Shaping a minibinder for a plant ankyrin repeat protein

A histidine, with a ring that can both hydrogen-bond and press against carbon, sits among helical leucines and valines in the target, an ankyrin repeat-containing protein from lamiids. All structures and binding effects described here are computed, and none has been measured.

Target: MDRRLWEAAQKGDVHHLQSLIKEVPFLLSTVSLAGSNETPLHIACSGVHLEFAKEIIHLRPEFARELNQDGFSPLHIASANGDIEIVKELLNVDSNLCLVKGKDRRIPLHYAVIKGRGHVMKELLVASPDSAEEVTARGETCLHLAVKNHQFEAFKLLLDNLKDDLLNKKDIQGNTVLHLAVSTKQYEASC

Starting binder: MKLSKEEIREKLRKIFEYARDTGGEYSDAANISDEDIDEEVEAIMSNDDAEEFFEAYLKAYRRSQ

Backbone model:
């Protein structure tokens, strides 16, 4: 990635971005050949740069589907950070971004649950109700993730929106949500 | 209709005992002591959302019966 583009994205400097594009009109097009890693949109989401993210989405909406080296799409990052405005801008591109699987087959809702981002969870569930039925590579539902990460408000929100049959779904170790509720303290204490 | 805090504690303890007793041999739940159960119950009861957690776990327990 061009060093100046990287710096603009890190700072969220929209004016610098626009100036660079005037100088190098295909600046964002050349990023795509190396772009299975960090894109300017990933960097903007990590830095919570709403106006920069909006400009990149406008110029290169296809960056919204890219996974970085850590297995995160821009929506994964924004969802984990609880950045509701960036989440809304990404969902306006394509609601199917809610189902993009990253590292460990996690979708953006999984990270919103892990981090307890209730407002983002509501947005994601409205845009893609089927997100609630997705499981991780470990067979974990979002309910498993909520209990495992002590996300009490997230757990309540999910119960209001989920089919009852998800309550008894087992992960790959044979644990239901109820089994994890009992055992979670032991895992955290032993770490 | 409304359960007392002590009734909620008792029901939570029973729910967690059930979860411990029904944990598969690959589950760490089977290694949890009575004291660990009491600690988790009190952690929940000290939470402002204790009643909401109780209702969620009671629902899961009923579905597992």
């Amino acid at each position: 990635m061009d060093r100046r583009l990287w710096e603009a994205a890190q700072k969220g400097d929209v004016h610098h971005l626009q100036s660079l594009i005037k100088e190098v009109p295909f600046l964002l097009s050349t990023v795509s050949l190396a772009g299975s890693n960090e894109t300017p949109l990933h960097i903007a989401c990590s830095g919570v740069h709403l106006e920069f993210a909006k400009e990149i989405i406008h110029l290169r909406p296809e960056f919204a589907r890219e996974l970085n080296q850590d297995g995160f799409s821009p929506l994964h990052i924004a969802s984990a950070n609880g950045d509701i405005e960036i989440v809304k801008e990404l969902l306006n591109v394509d609601s199917n971004l809610c189902l993009v699987k990253g590292k460990d087959r996690r979708i953006p809702l999984h990270y919103a649950v892990i981090k307890g981002r209730g407002h983002v969870m509501k947005e994601l569930l409205v845009a893609s109700p089927d997100s609630a039925e997705e499981v991780t590579a470990r067979g974990e539902t979002c309910l498993h993730l909520a209990v495992k990460n002590h996300q009490f408000e997230a757990f309540k929100l999910l119960l209001d929106n989920l089919k009852d049959d998800l309550l008894n779904k087992k992960d790959i170790q044979g644990n239901t949500v109820l089994h994890l509720a009992v055992s979670t303290k032991q895992y955290e204490a032993s770490c | 209709m409304k359960l007392s805090k002590e009734e909620i504690r008792e029901k939570l303890r029973k729910i967690f005992e059930y979860a411990r007793d029904t944990g598969g041999e690959y589950s760490d739940a089977a290694n949890i002591s009575d004291e660990d159960i009491d600690e988790e119950v009190e952690a929940i009861m000290s939470n402002d959302d204790a009643e909401e957690f109780f209702e969620a776990y009671l629902k899961a327990y009923r579905r597992s019966q």

This 65-residue, three-helix binder has no reliably modelled position on the target. It is the first template, meaning the best design so far, and each mutant is compared with the template of the moment. Changes always refer to binder residues.

Problem. What do Ala29Leu, in the first loop, and Ser64Glu, in helix 3, do together?

Solution. The pair is predicted to be harmful. Neither template nor mutant docks reliably, so contacts cannot explain why.

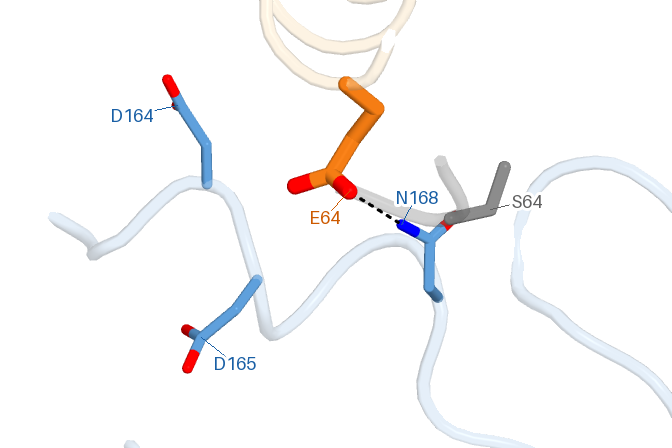
Ser64Glu near target Asp164, Asp165 and Asn168, with the old binder laid onto the new pose (old side chain gray, new orange, target residues blue). Each close-up shows one of several predicted models, with close polar atoms joined by dashes; the discussion ignores those that don't recur across predictions.

Problem. How do the loop changes Tyr26Thr and Ile32Thr fare?

Solution. They are predicted to be harmless, without helping. Thr32 meets target Val182 and hydrogen-bonds to its backbone, while Thr26 grazes target Gln173. The template, which has no dependable contacts to compare, stays.

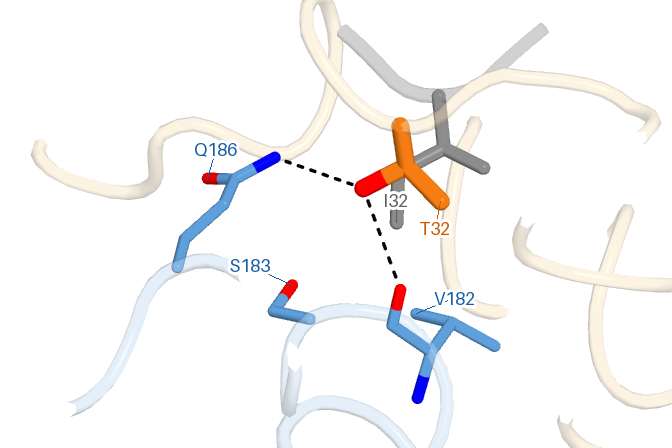
Ile32Thr beside target Val182, Ser183 and Gln186.

Problem. Does Lys5Arg in helix 1 matter?

Solution. It is predicted to be neutral and is set aside. One positive side chain replaces another, and the binder's placement remains uncertain.

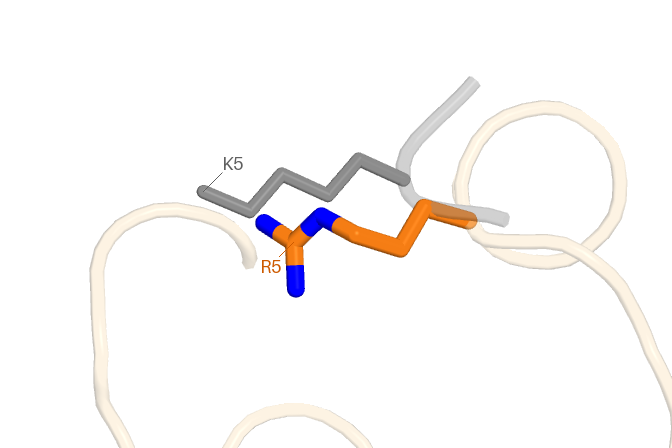
Lys5Arg, with no target residue near enough to draw.

Problem. What follows from Gly24Pro in the first loop?

Solution. This change is predicted to be helpful, and the mutant becomes the template. The previously unplaced binder now docks, with Pro24 against target loop residues Gly174 and Asn175. Proline restricts a backbone that glycine leaves flexible, so it may hold the loop in a suitable shape.

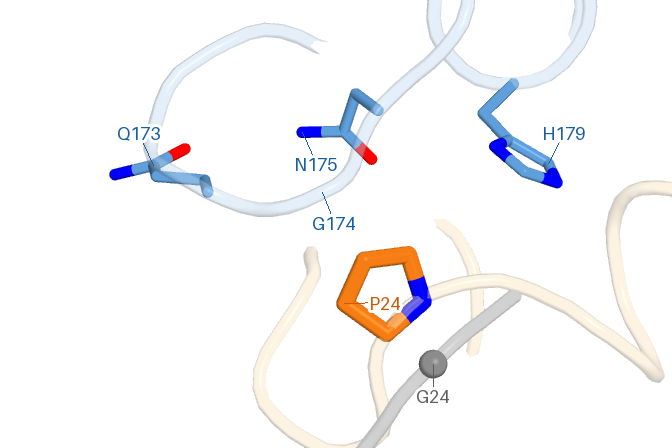
Gly24Pro with target Gln173, Gly174, Asn175 and His179.

Problem. What about Gly23Ala in that loop, with Phe53Tyr in helix 3?

Solution. Together they are predicted to be helpful, and both are kept. Ala23 rests a methyl group on target His179, which glycine only brushed. Tyr53 retains the contact with target Phe152 but loses Phe155. Binder Thr22 and Ser27 gain hydrogen bonds to target His179 and Asn175, respectively, while Pro24 leaves Asn175. This mutant alone cannot divide the credit.

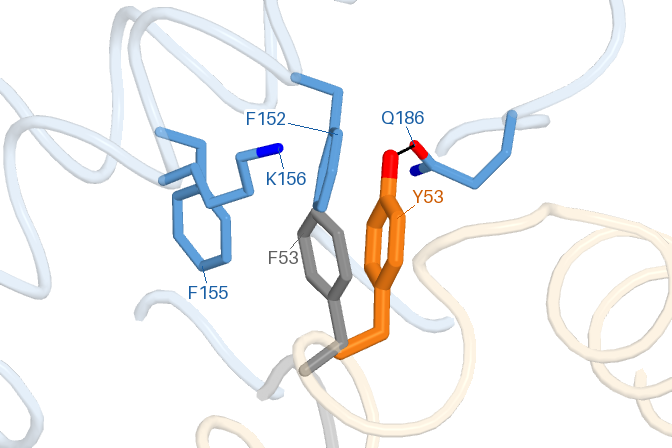
Phe53Tyr among target Phe152, Phe155, Lys156 and Gln186.

Problem. What happens when Lys59Glu reverses a charge in helix 3?

Solution. The reversal is predicted to be harmful. Lys59 lies along target Leu167 and forms a salt bridge with Asp164. Glutamate loses both and approaches target Asp160, so this acidic patch probably repels it.

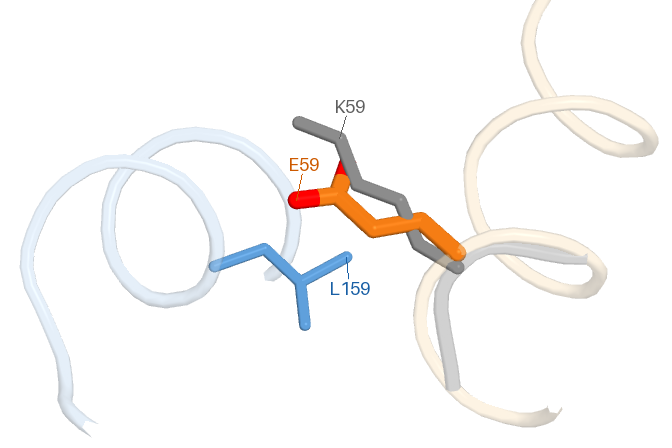
Lys59Glu near target Leu159, with the old binder laid onto the new pose.

Problem. How does the loop respond to Ala23Gly?

Solution. Restoring glycine is predicted to be harmful. Contact with target His179 dwindles, and binder Ser27 loses its hydrogen bond. This isolates a contribution from Ala23, whose methyl probably adds contact and steadies the loop.

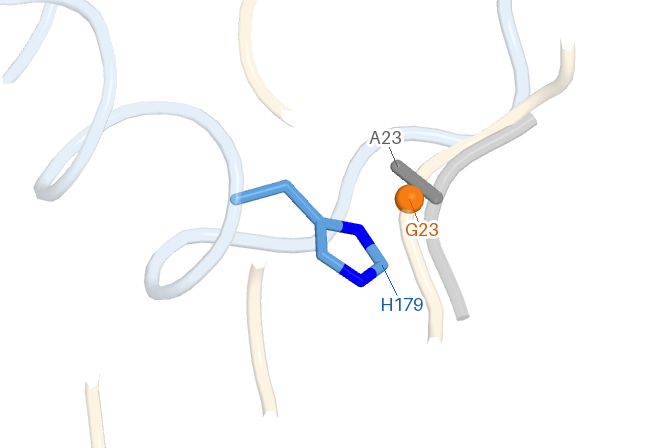
Ala23Gly beside target His179.

Problem. What comes of Pro24Ile in the first loop and Asp49Ser in the second?

Solution. The prediction is that they are very harmful. Reliable docking disappears, taking with it Pro24's contact with target Gly174 and Asp49's with Phe152. Removing a negative charge near target Glu153 does not rescue the mutant. Losing proline's rigidity is a plausible cause, but it is not isolated.

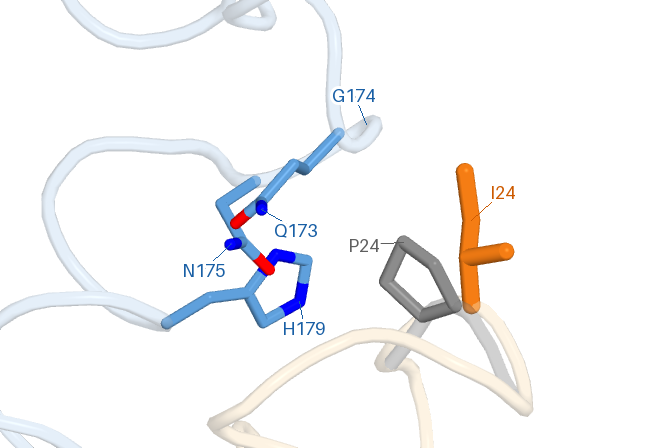
Pro24Ile with target Gln173, Gly174, Asn175 and His179.

Problem. How do Ala19Leu in helix 1 and Pro24Lys in the loop compare with the template?

Solution. They are predicted to be strongly harmful, leaving the binder without a settled position. Ala19 nestles among target Leu178, His179 and Val182, where leucine may not fit. Pro24 also gives up its place on target Gly174, so either change could be responsible.

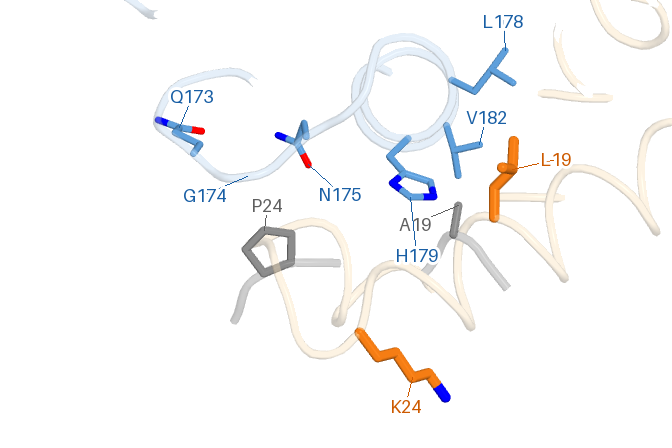
Ala19Leu and Pro24Lys near target Gly174, Leu178, His179 and Val182.

Problem. What is the effect of the adjacent loop changes Ala23Leu and Pro24His?

Solution. A severely harmful effect is predicted. The contacts with target His179 and Gly174 give way to an uncertain placement. Two bulkier side chains may crowd a loop that lies close to the target, though their effects cannot be separated.

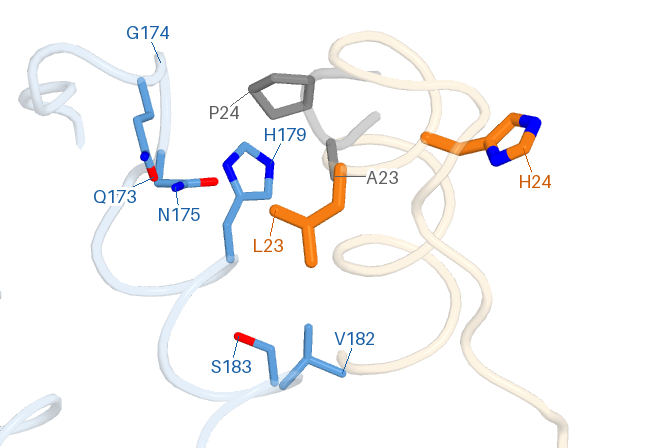
Ala23Leu and Pro24His near target Gly174, Asn175 and His179, with the mutant laid onto the earlier design's pose.

Problem. What do Thr22Gln, ending helix 1, and Asp28Ser, in the loop, bring?

Solution. This pair is predicted to be very harmful, and docking becomes unreliable. Thr22 hydrogen-bonds to target His179, whereas Asp28 only skims Ser183. The longer glutamine may be unable to reproduce that bond, although Ser28 could also disturb the loop.

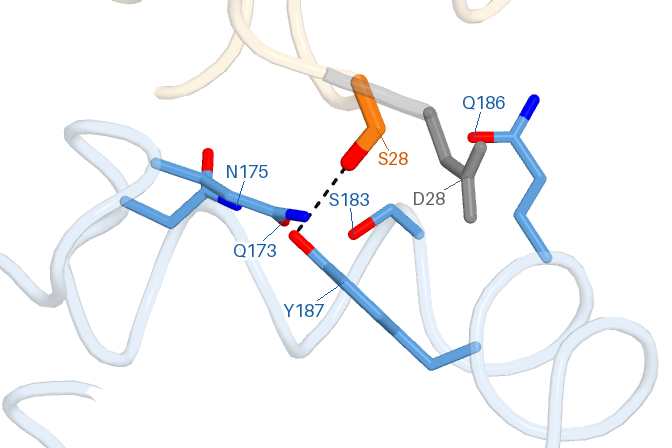
Asp28Ser with target Gln173, Asn175, Ser183, Gln186 and Tyr187.

Problem. What does Ile32Gly do in the first loop?

Solution. On its own, it is predicted to be very harmful. Ile32 covers target Val182, while glycine makes no lasting contact, and helix 3 loses contacts with target Lys156 and Leu167. The side chain probably both buries the valine and supports the loop. Threonine, tolerated earlier in an undocked template, also reached that valine.

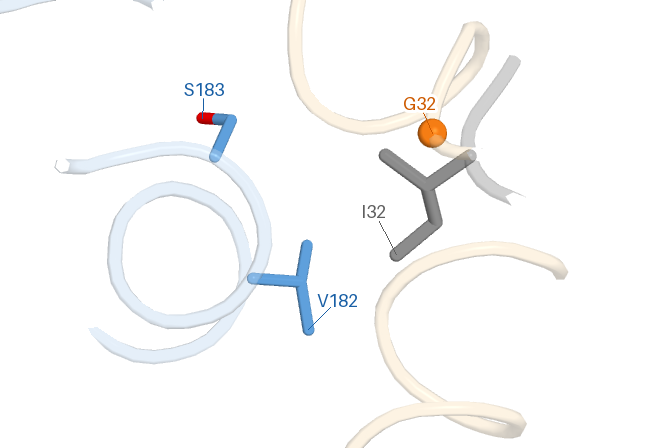
Ile32Gly beside target Val182 and Ser183.

Problem. How do Glu40Asp in helix 2 and Tyr53Leu in helix 3 perform?

Solution. They are predicted to be harmless, with no real gain, so neither is kept. Glu40 only skirts the target, while Asp40 touches Gln186 and hydrogen-bonds to its backbone. Leu53 still meets target Phe152, suggesting that this contact does not require a ring.

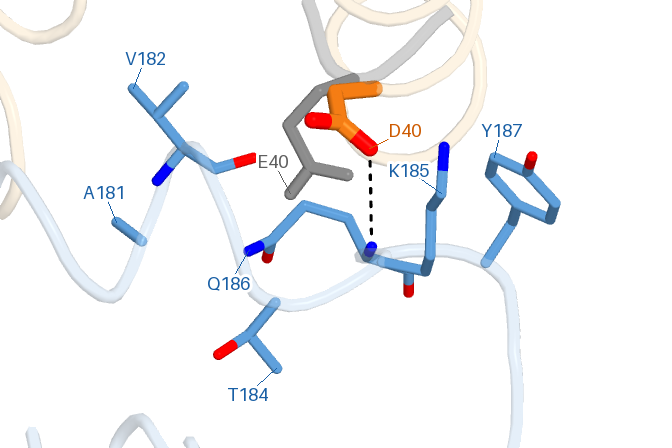
Glu40Asp near target Ala181, Lys185, Gln186 and Tyr187.

Problem. What results from Glu40Phe in helix 2 with Ala60Ile in helix 3?

Solution. The combination is predicted to be very helpful and becomes the template. Both old side chains make only glancing contact. Phe40 now lies against target Ala181, Val182, Lys185, Gln186 and Tyr187. Ile60 reaches target Phe155, Leu159, Val177 and Leu178, and its backbone hydrogen-bonds to Asn168. Burying more nonpolar surface probably explains the gain, though neither change is tested alone. Binder Lys59 trades its salt bridge for a hydrogen bond to the backbone of target Leu159.

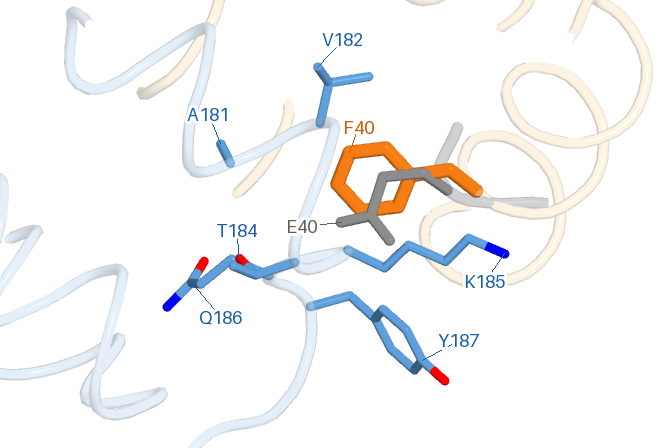
Glu40Phe among target Ala181, Val182, Lys185, Gln186 and Tyr187.

Problem. Where do Pro24His in the loop and Glu39Tyr in helix 2 lead?

Solution. They are predicted to be harmful. His24 still touches target Gly174, so this template can dock without proline, but binder Ser27 loses its hydrogen bond. Tyr39 exchanges a salt bridge with target Lys185 for contact with Tyr187. A looser loop or the lost charge pair could account for the decline.

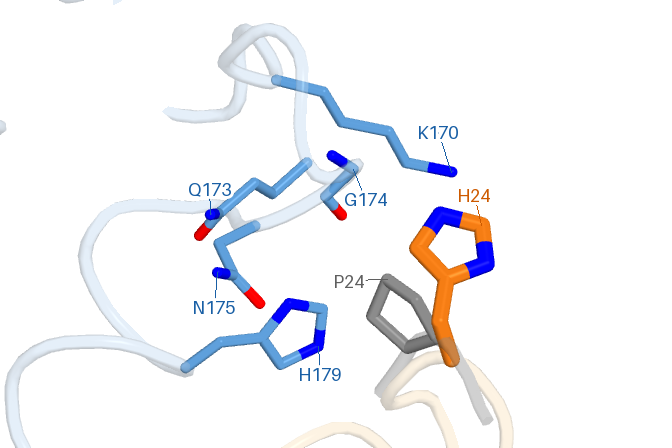
Pro24His with target Lys170, Gln173, Gly174, Asn175 and His179.

Problem. What of Asn31Lys in the first loop and Tyr53Phe in helix 3?

Solution. Predicted to be harmless but no better, they are left behind. Position 31 has no persistent target contact either way. Phe53 loses a hydrogen bond to the backbone of target Glu188, yet still meets Phe152 and Tyr187. Binder Ser27 also loses its bond, so neither hydrogen bond seems essential.

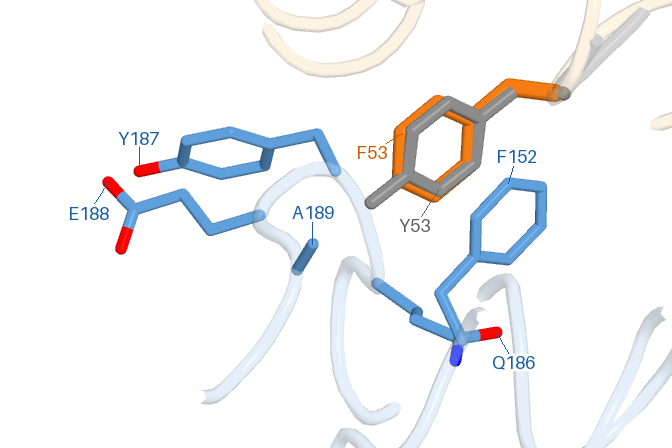
Tyr53Phe among target Phe152, Gln186, Tyr187 and Glu188.

Problem. How do Pro24Ala in the loop and Lys59Leu in helix 3 turn out?

Solution. The pair is predicted to be harmful. Ala24 leaves target Gly174 and merely brushes Gln173. Leu59 cannot make lysine's hydrogen bond to target Leu159 and hardly reaches Leu167. A new bond from binder Tyr26 to the backbone of target Gln173 apparently does not compensate.

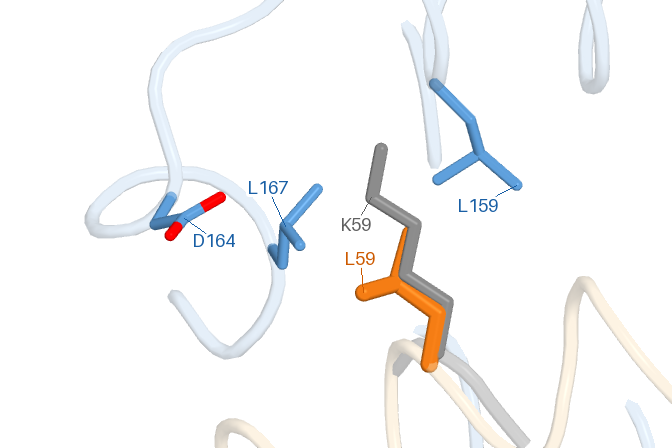
Lys59Leu near target Leu159, Asp164 and Leu167.

The best design carries Gly23Ala, Gly24Pro, Glu40Phe, Phe53Tyr and Ala60Ile. It is predicted to bind far better than the start, with a confidently modelled interface.

Final binder: MKLSKEEIREKLRKIFEYARDTAPEYSDAANISDEDIDEFVEAIMSNDDAEEYFEAYLKIYRRSQ

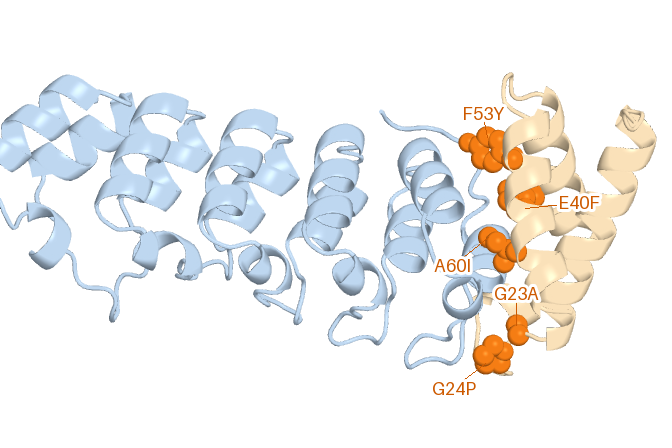
The final complex, with the target pale blue, the binder pale orange and side chains that differ from the start as orange spheres.

The predictions favor nonpolar cover for the target's helical surface around Phe155, Leu178 and Val182, supplied by binder Ile32 and the jointly introduced Phe40 and Ile60. Binder position 53 accepts tyrosine, phenylalanine or leucine against target Phe152. Near target Gly174 and His179, they favor a compact, restrained stretch with binder Ala23 and Pro24, supported less certainly by Ala19 and hydrogen-bonding Thr22. At the edges, binder Lys59 suits the acidic patch, and Glu39 pairs with target Lys185.

They argue against glycine at binder positions 23 and 32 and against a negative charge at 59. Bulky residues at 19 or 23, and any replacement of Pro24, also look risky, although these are tested only alongside other changes.